# Variants of a minibinder against a Vibrio HEPN domain protein

The target is a Cthe-2314-like HEPN domain-containing protein from Vibrio.

Target sequence: MEYEQDYRLYIERLGVGAKDTVASSVDSYVSYLKSVESYLNIEVNPASLANKSQEIDIVRKLTQLNVVTKKTVSNYRSAMRQYSNMVENLNLERDENYYLSSYELNDQLKSSLFSVLQELQMTEVILIDCILLGYSIIQQRTKGVLDFTFKETDIQRKGLNALGTLYCSLFGDELKRDIKQIADIRNNIAHRYAYEHFSQSMNSEKSLNKAEIVDKTVQLLSDKAKAHSLNSKLLSNLKRAESELDS

Starting binder: HGEPDYLRVRMIRKRLRKPIPENPGKAANLLLTYLFGLSDYITPEQFKDAFNKISDIAGRWRRGEIDKETGRRELNAVAEELLRLAEKVLRGMQ

Modelled complex:
Amino acid sequence: MEYEQDYRLYIERLGVGAKDTVASSVDSYVSYLKSVESYLNIEVNPASLANKSQEIDIVRKLTQLNVVTKKTVSNYRSAMRQYSNMVENLNLERDENYYLSSYELNDQLKSSLFSVLQELQMTEVILIDCILLGYSIIQQRTKGVLDFTFKETDIQRKGLNALGTLYCSLFGDELKRDIKQIADIRNNIAHRYAYEHFSQSMNSEKSLNKAEIVDKTVQLLSDKAKAHSLNSKLLSNLKRAESELDS
Amino acid sequence: HGEPDYLRVRMIRKRLRKPIPENPGKAANLLLTYLFGLSDYITPEQFKDAFNKISDIAGRWRRGEIDKETGRRELNAVAEELLRLAEKVLRGMQ
Repeated sequence: MEYEQDYRLYIERLGVGAKDTVASSVDSYVSYLKSVESYLNIEVNPASLANKSQEIDIVRKLTQLNVVTKKTVSNYRSAMRQYSNMVENLNLERDENYYLSSYELNDQLKSSLFSVLQELQMTEVILIDCILLGYSIIQQRTKGVLDFTFKETDIQRKGLNALGTLYCSLFGDELKRDIKQIADIRNNIAHRYAYEHFSQSMNSEKSLNKAEIVDKTVQLLSDKAKAHSLNSKLLSNLKRAESELDS
Repeated sequence: HGEPDYLRVRMIRKRLRKPIPENPGKAANLLLTYLFGLSDYITPEQFKDAFNKISDIAGRWRRGEIDKETGRRELNAVAEELLRLAEKVLRGMQ
């Protein structure tokens, strides 16, 4: 268990025996938590036992195992409550990422990066479809007046900024700011990895501390959420334009 | 799942019915984009299987172990698999 010495001191100061006439020893409360760790194959720490909700879940799991008496579960619960009170009163709470290794955090970073890049490419795919639909509508509506033509390959070659400009010329400026934001995100990500053609940043767990890895992962997930939101709006506009063509 | 999710899978299906790029590198990248667009609606096993197939074909082509025609033919087989997955996902949303 983590913070065992702090827990011992905490129990000593708060008077464990005030609520327990049978077990008043600090050693007993520590032993109860170690038994919980053993039965459930968990570590008791400021992320796993920080609040009453987590205590209730642990009690439920212990009861379902049916390997200890109801009285023993009650004793374990008393010890767990004091630990969660210590975590709260000493402001010790941690998220689960705090306990991950640098290797595990770096693997999460790589996965998040790849996922963002796929969502950004989906933005390009959707913009291409919107532009081709818009051009097909123009061609259909001007048939017999103009010989309007276009090549799909010419549109498919365009970068995100150029696709955004063409999209806005056909669909208006409602999403112009959002498309610019996504293009800036794509350029920022591409720039950060432009010098790492050997995939060194994907394997460079030694160059970043844990806090930096977590901060970068959070930013990438935020960027993905922004791209996903834009893509949903673009898909809705594509569907609306398709419906207008059929009417 | 909501209306935006249905539209995403519908677009992927429509795209998979068209010829894939002739360049195996471009085709593999595009199929990975479609696979990630399907990832929330297919099993982890289906995702891993498709991901590994695309990555293997693209890797062999980049190393010169297969030619452009062979790479494209093998990626077309994966595209057909993804199309069947997308069609199954859409039927489940009805």

All structures and binding effects here are computed, and none has been measured.

## P4L/L30P

The first candidate is P4L/L30P, and its predicted binding worsens sharply. In the starting binder, P4 on helix 1 rests against target S232, while L30 on helix 2 only grazes target Q121 and V125. The mutant has no reliable bound pose. Proline inside a helix removes a backbone hydrogen bond, so L30P is a reasonable suspect, though P4L may contribute. Neither is kept.

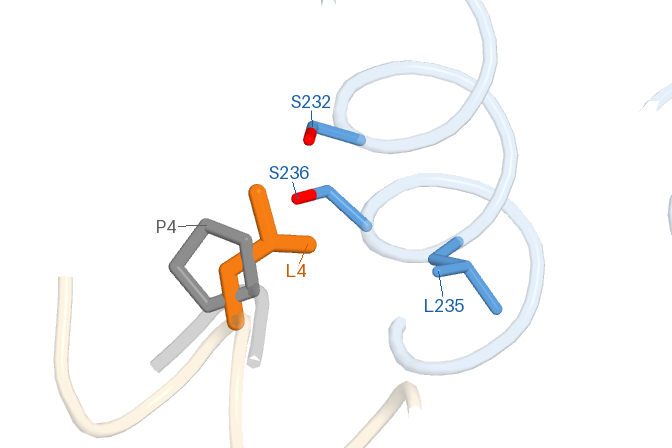
P4L overlaid on the earlier pose near target S232, L235 and S236, with the old side chain gray, the new one orange and target residues blue. Throughout, dashed lines are the polar contacts of just the one model drawn; only those that persist from model to model count as bonds in the text.

## R10Y/L30Y

R10Y/L30Y against this target: strongly unfavorable in the prediction. Binder R10 on helix 1 forms a salt bridge with target E242, which a neutral tyrosine cannot do. L30Y puts a larger ring at the fringe of the interface. This candidate cannot be placed with confidence either, so lost charge and added bulk both remain possible causes. The starting design stays.

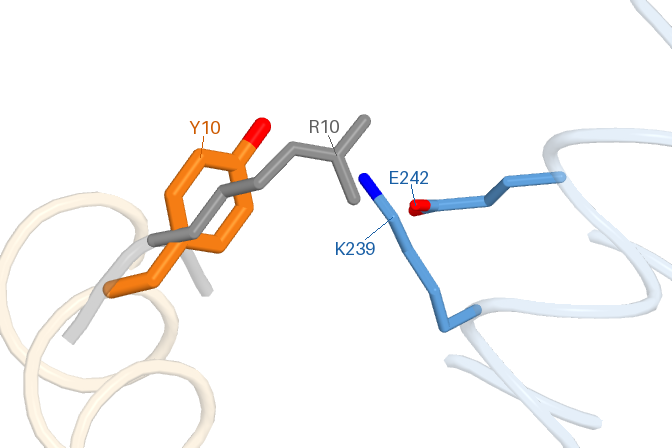
R10Y beside target K239 and E242.

## M11W/S39A

Here is the call for M11W/S39A: predicted binding is up, by a lot. Binder M11 on helix 1 sits in a hydrophobic patch made of target M122, V125, I126 and L235. Tryptophan keeps those partners and adds a hydrogen bond to target D129. An indole suits such a spot, offering a broad nonpolar face and an NH for the neighboring carboxylate.

Nearby, binder L7 gains contact with target S236 and binder R8 engages target H228 more fully, while binder P4, I12 and R15 give up some contact. Position 39 on helix 2 has no lasting target contact as serine or alanine. That makes M11W the likelier cause, although alanine could help by stabilizing the helix. Both mutations carry forward.

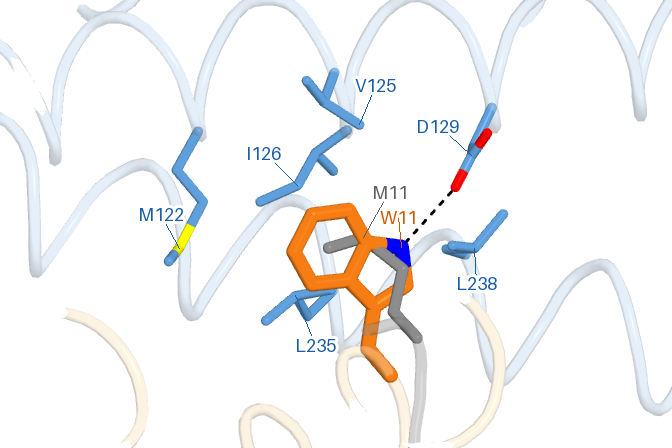
M11W among target M122, V125, I126, D129, L235 and L238.

## L7Y/T33D

For L7Y/T33D, the computed call is much worse than the best design so far. Binder L7 on helix 1 lies against target S236 and K239. Binder T33 on helix 2 hydrogen-bonds to target Q118 and Q121 and touches M122. No dependable pose emerges for the mutant. Pressing a charged aspartate against methionine could be costly, but this pair alone cannot separate that from the larger ring at position 7. Both are dropped.

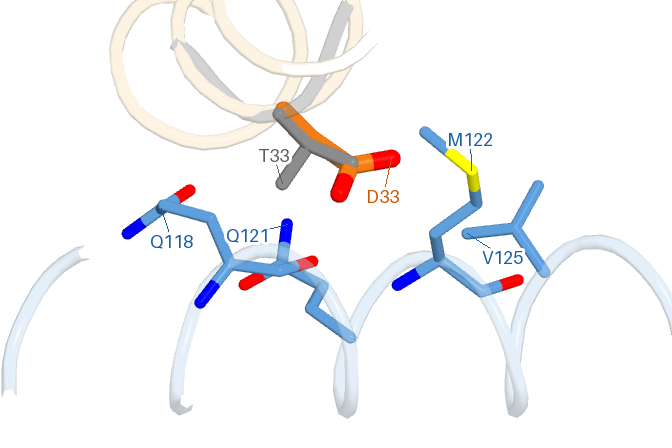
T33D overlaid on the earlier pose, with target Q118, Q121, M122 and V125.

## K18D/G37F

If K18D/G37F is made, binding is expected to be far poorer. Binder G37 on helix 2 only brushes target M122, whereas phenylalanine presses against Q118, Q121 and M122. The pose shifts, and binder R8 loses contacts with target H228 and S232. In the binder's loop, K18 just reaches target D129, and D18 holds no stable contact. The ring may wedge the helices apart, or the new acid may repel D129. Neither mutation is kept.

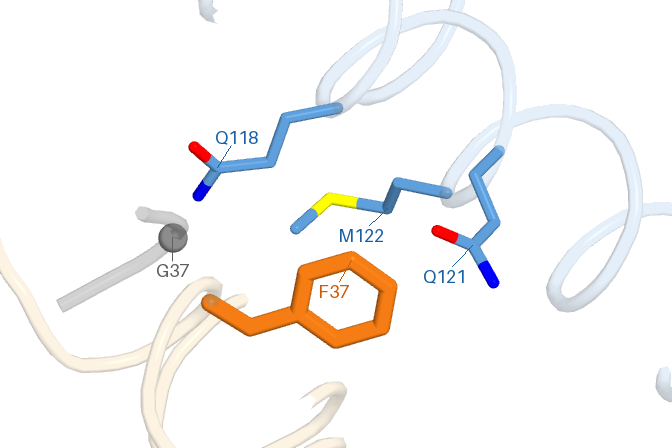
G37F with target Q118, Q121 and M122.

## R15K

When it comes to R15K, predicted binding stays about where it was. Lysine preserves the salt bridge from binder helix 1 to target D129, though it leans on D129 where arginine leaned on target V125. Binder R8 also sheds some contacts without an evident penalty. Positive charge may therefore matter more than exact shape at position 15. The best design so far retains arginine.

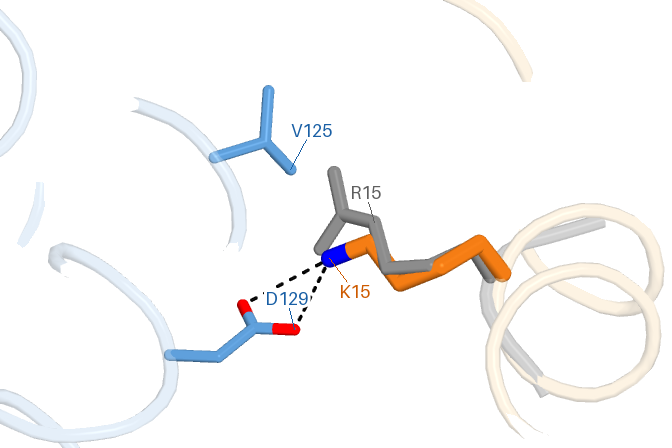
R15K beside target V125 and D129.

## E3L/R8T

Next is E3L/R8T, for which modelled binding worsens greatly. Both positions are on binder helix 1. E3 has no steady partner, but R8 forms a salt bridge with target E119, hydrogen-bonds to H228 and S232, and lies against H228 and L235. The mutant yields no trustworthy pose. Threonine has neither arginine's reach nor its charge, which makes R8T the more plausible cause. The pair is discarded.

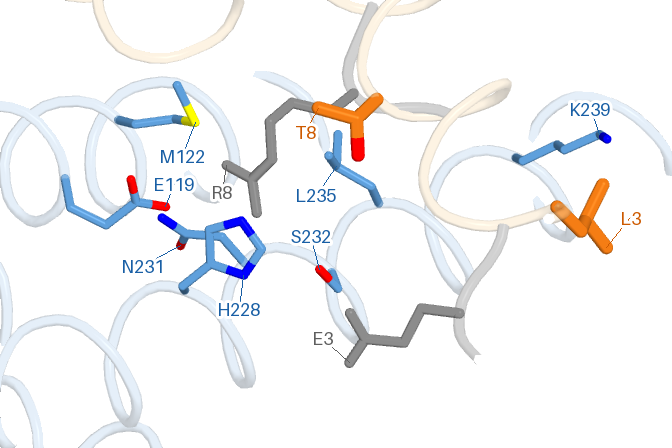
E3L/R8T overlaid on the earlier pose, with target E119, M122, H228, N231, S232, L235 and K239.

## R8S

R8S against the target is predicted to be strongly unfavorable. This candidate isolates binder position 8, and that change alone leaves the binder without a reliable placement. Serine can hydrogen-bond, but it is presumably too short to span target E119 and H228, and it cannot replace the salt bridge. R8 stays.

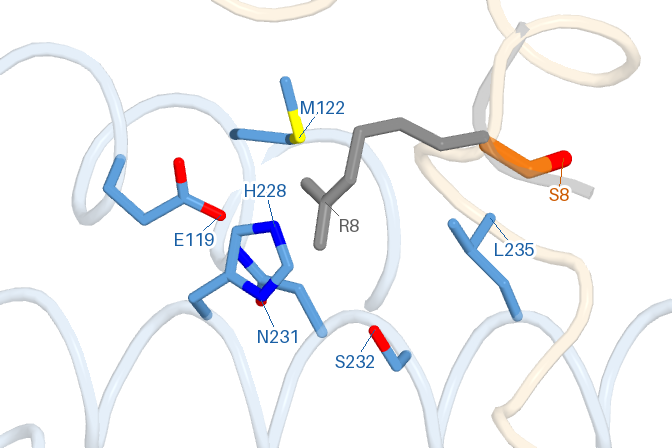
R8S overlaid on the earlier pose, with target E119, M122, H228, N231, S232 and L235.

## L7Y/T33M

Here is the call for L7Y/T33M: computed binding is roughly flat. Binder Y7 still touches target K239 but leaves S236. Binder M33 loses threonine's side-chain hydrogen bonds, keeps the backbone bond to target Q118, and extends its packing from Q121 and M122 to V125. Nonpolar contact may be compensating for polar contact. Since Y7 is tolerated here, aspartate looks like the main problem in L7Y/T33D. Neither mutation is adopted.

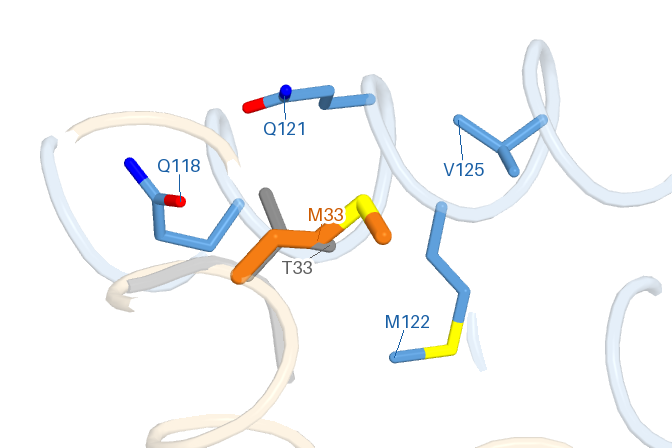
T33M with target Q118, Q121, M122 and V125.

## L7D/R8F

For L7D/R8F, the prediction is much worse binding. The new contacts look respectable: binder D7 forms a salt bridge with target K239, and binder F8 nestles among target M122, H228, N231, S232 and L235. However, arginine's salt bridge and hydrogen bonds are gone. Together with R8S, this suggests that bulk cannot replace arginine's polar interactions, although losing L7 may also hurt. Both are dropped.

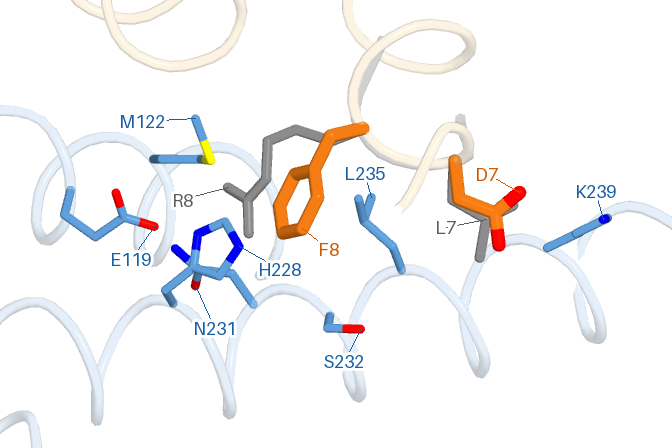
L7D/R8F with target E119, M122, H228, N231, S232, L235 and K239.

## L32E/G37I

If L32E/G37I is made, predicted binding is far poorer. On binder helix 2, L32 sits against target F114, while glutamate only skims F114 and Q118. I37 adds packing against target M122. Helix 1 gains salt bridges to target K239 and E242, but binder R8 loses its hydrogen bonds to H228 and S232. A carboxylate is a poor partner for a phenyl ring, and bulk at position 37 again accompanies a large drop, so either mutation could be responsible. Neither is kept.

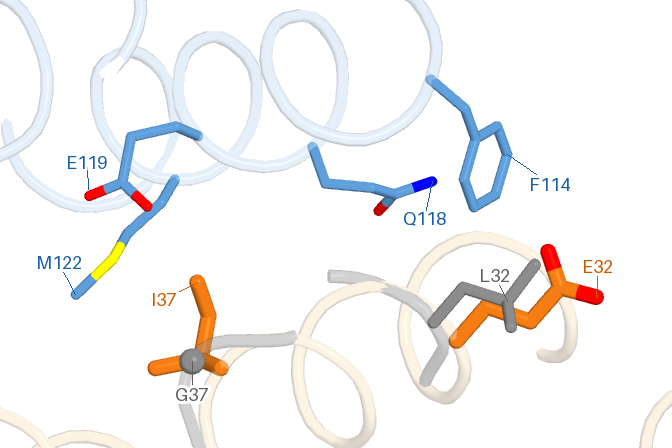
L32E/G37I with target F114, Q118, E119 and M122.

## L7Y/W11I

With L7Y/W11I, predicted binding worsens severely, and no convincing pose is found. Isoleucine is hydrophobic, but it is smaller than tryptophan and cannot donate a side-chain hydrogen bond to target D129. It probably covers the patch around target V125, I126 and L235 less well. Because L7Y is tolerated alongside T33M, suspicion falls mainly on W11I. The binder keeps L7 and W11.

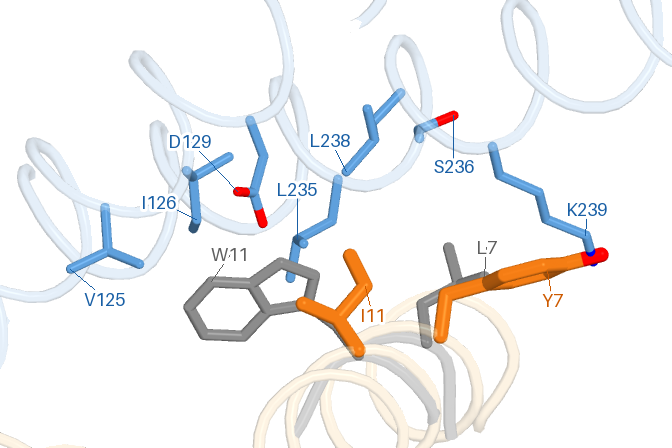
L7Y/W11I overlaid on the earlier pose, with target V125, I126, D129, L235, S236, L238 and K239.

## E3T/R8N

E3T/R8N against the target: strongly unfavorable as modelled, again without a dependable pose. Asparagine offers hydrogen-bonding groups at binder position 8, but it is short and neutral. Binder E3 has no persistent contact to lose, so the result fits a need for arginine's length and charge near target E119, without ruling out an effect of E3T. The pair is discarded.

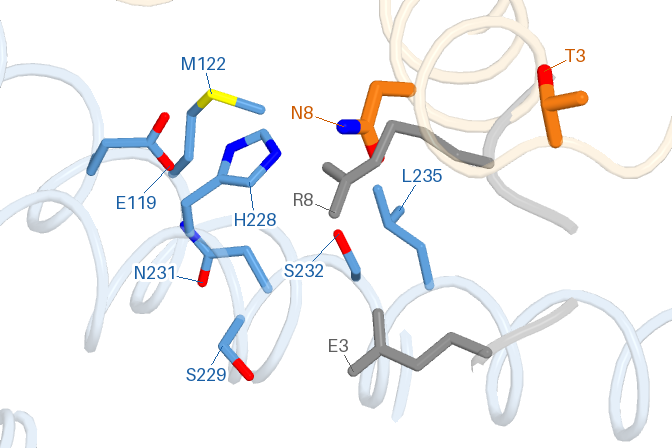
E3T/R8N with target E119, M122, H228, S229, N231, S232 and L235.

## L32Y/F36Y

Here is the call for L32Y/F36Y: predicted binding is up. Both helix 2 residues keep their partners, with binder Y32 against target F114 and binder Y36 against target F114, S115 and Q118. Tyrosines may suit this mix of aromatic and polar surface, but the unchanged contacts do not explain the gain or show which mutation supplies it. Both carry forward.

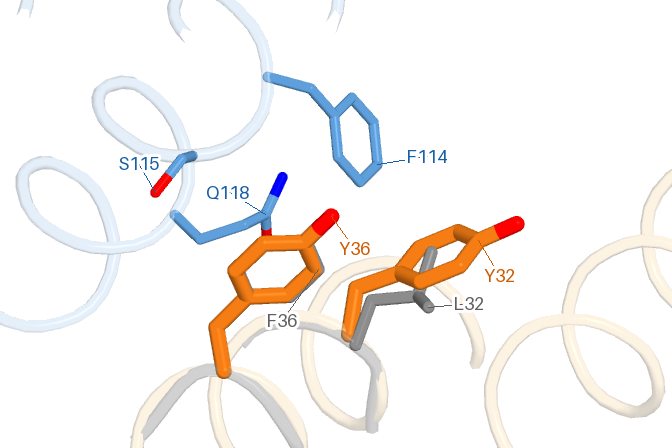
L32Y/F36Y beside target F114, S115 and Q118.

## R13V

For R13V, the computed call is better than the best design so far. Neither arginine nor valine at this helix 1 position holds a contact with the target. Elsewhere, binder R10 gains a salt bridge to target E242, while binder R8 loses some contacts with target H228 and S232. The effect is presumably indirect, perhaps a small adjustment of helix 1, and the contacts leave the cause open. R13V is kept.

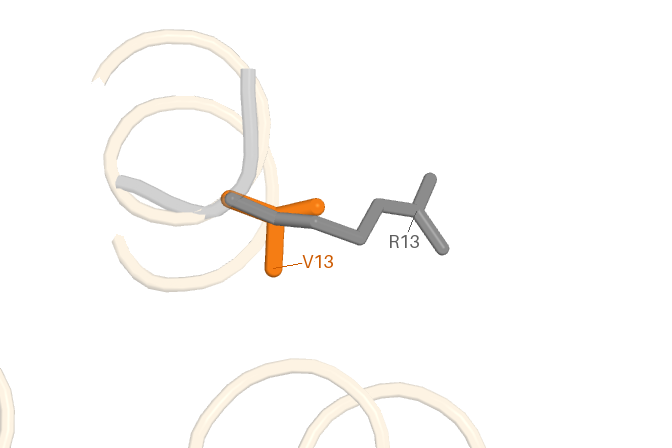
R13V, with no target residue close enough to be drawn.

## The resulting design

The best design overall carries M11W/R13V/L32Y/F36Y/S39A. Its interface is modelled with confidence, and it is predicted to bind far better than the start.

Final sequence: HGEPDYLRVRWIVKRLRKPIPENPGKAANLLYTYLYGLADYITPEQFKDAFNKISDIAGRWRRGEIDKETGRRELNAVAEELLRLAEKVLRGMQ

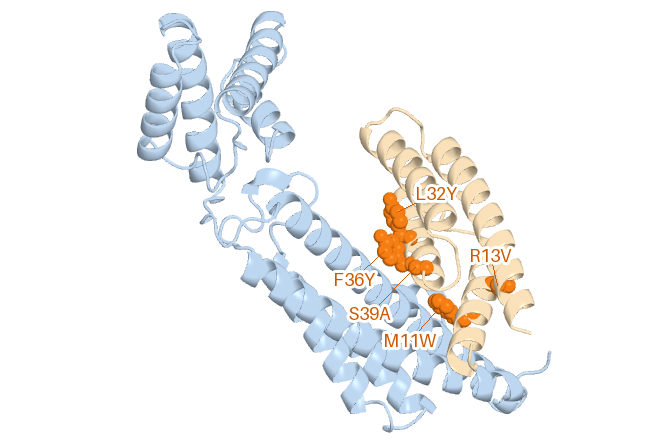
The whole final complex, with the target pale blue, the binder pale orange and side chains that differ from the start as orange spheres.

## What this target wants from a binder

On binder helix 1, the predictions favor arginine at position 8, reaching target E119 and H228, and tryptophan at 11, covering target M122, V125, I126 and L235 while bonding to D129. Complementary charges surround them: binder R10 and K14 meet target E242, binder E3 meets target K239, and either arginine or lysine at 15 meets target D129. Binder L7 adds nonpolar packing.

On helix 2, they favor tyrosines at 32 and 36, which join F51 of binder helix 3 around target F114. Position 33 appears to accept threonine or methionine. Away from the interface, valine is preferred to arginine at binder position 13.

The clearest thing to avoid is replacing binder R8. On the less direct evidence of paired mutations, the predictions also discourage isoleucine at 11, acids at 32 or 33, bulky residues in place of G37, and proline at 30.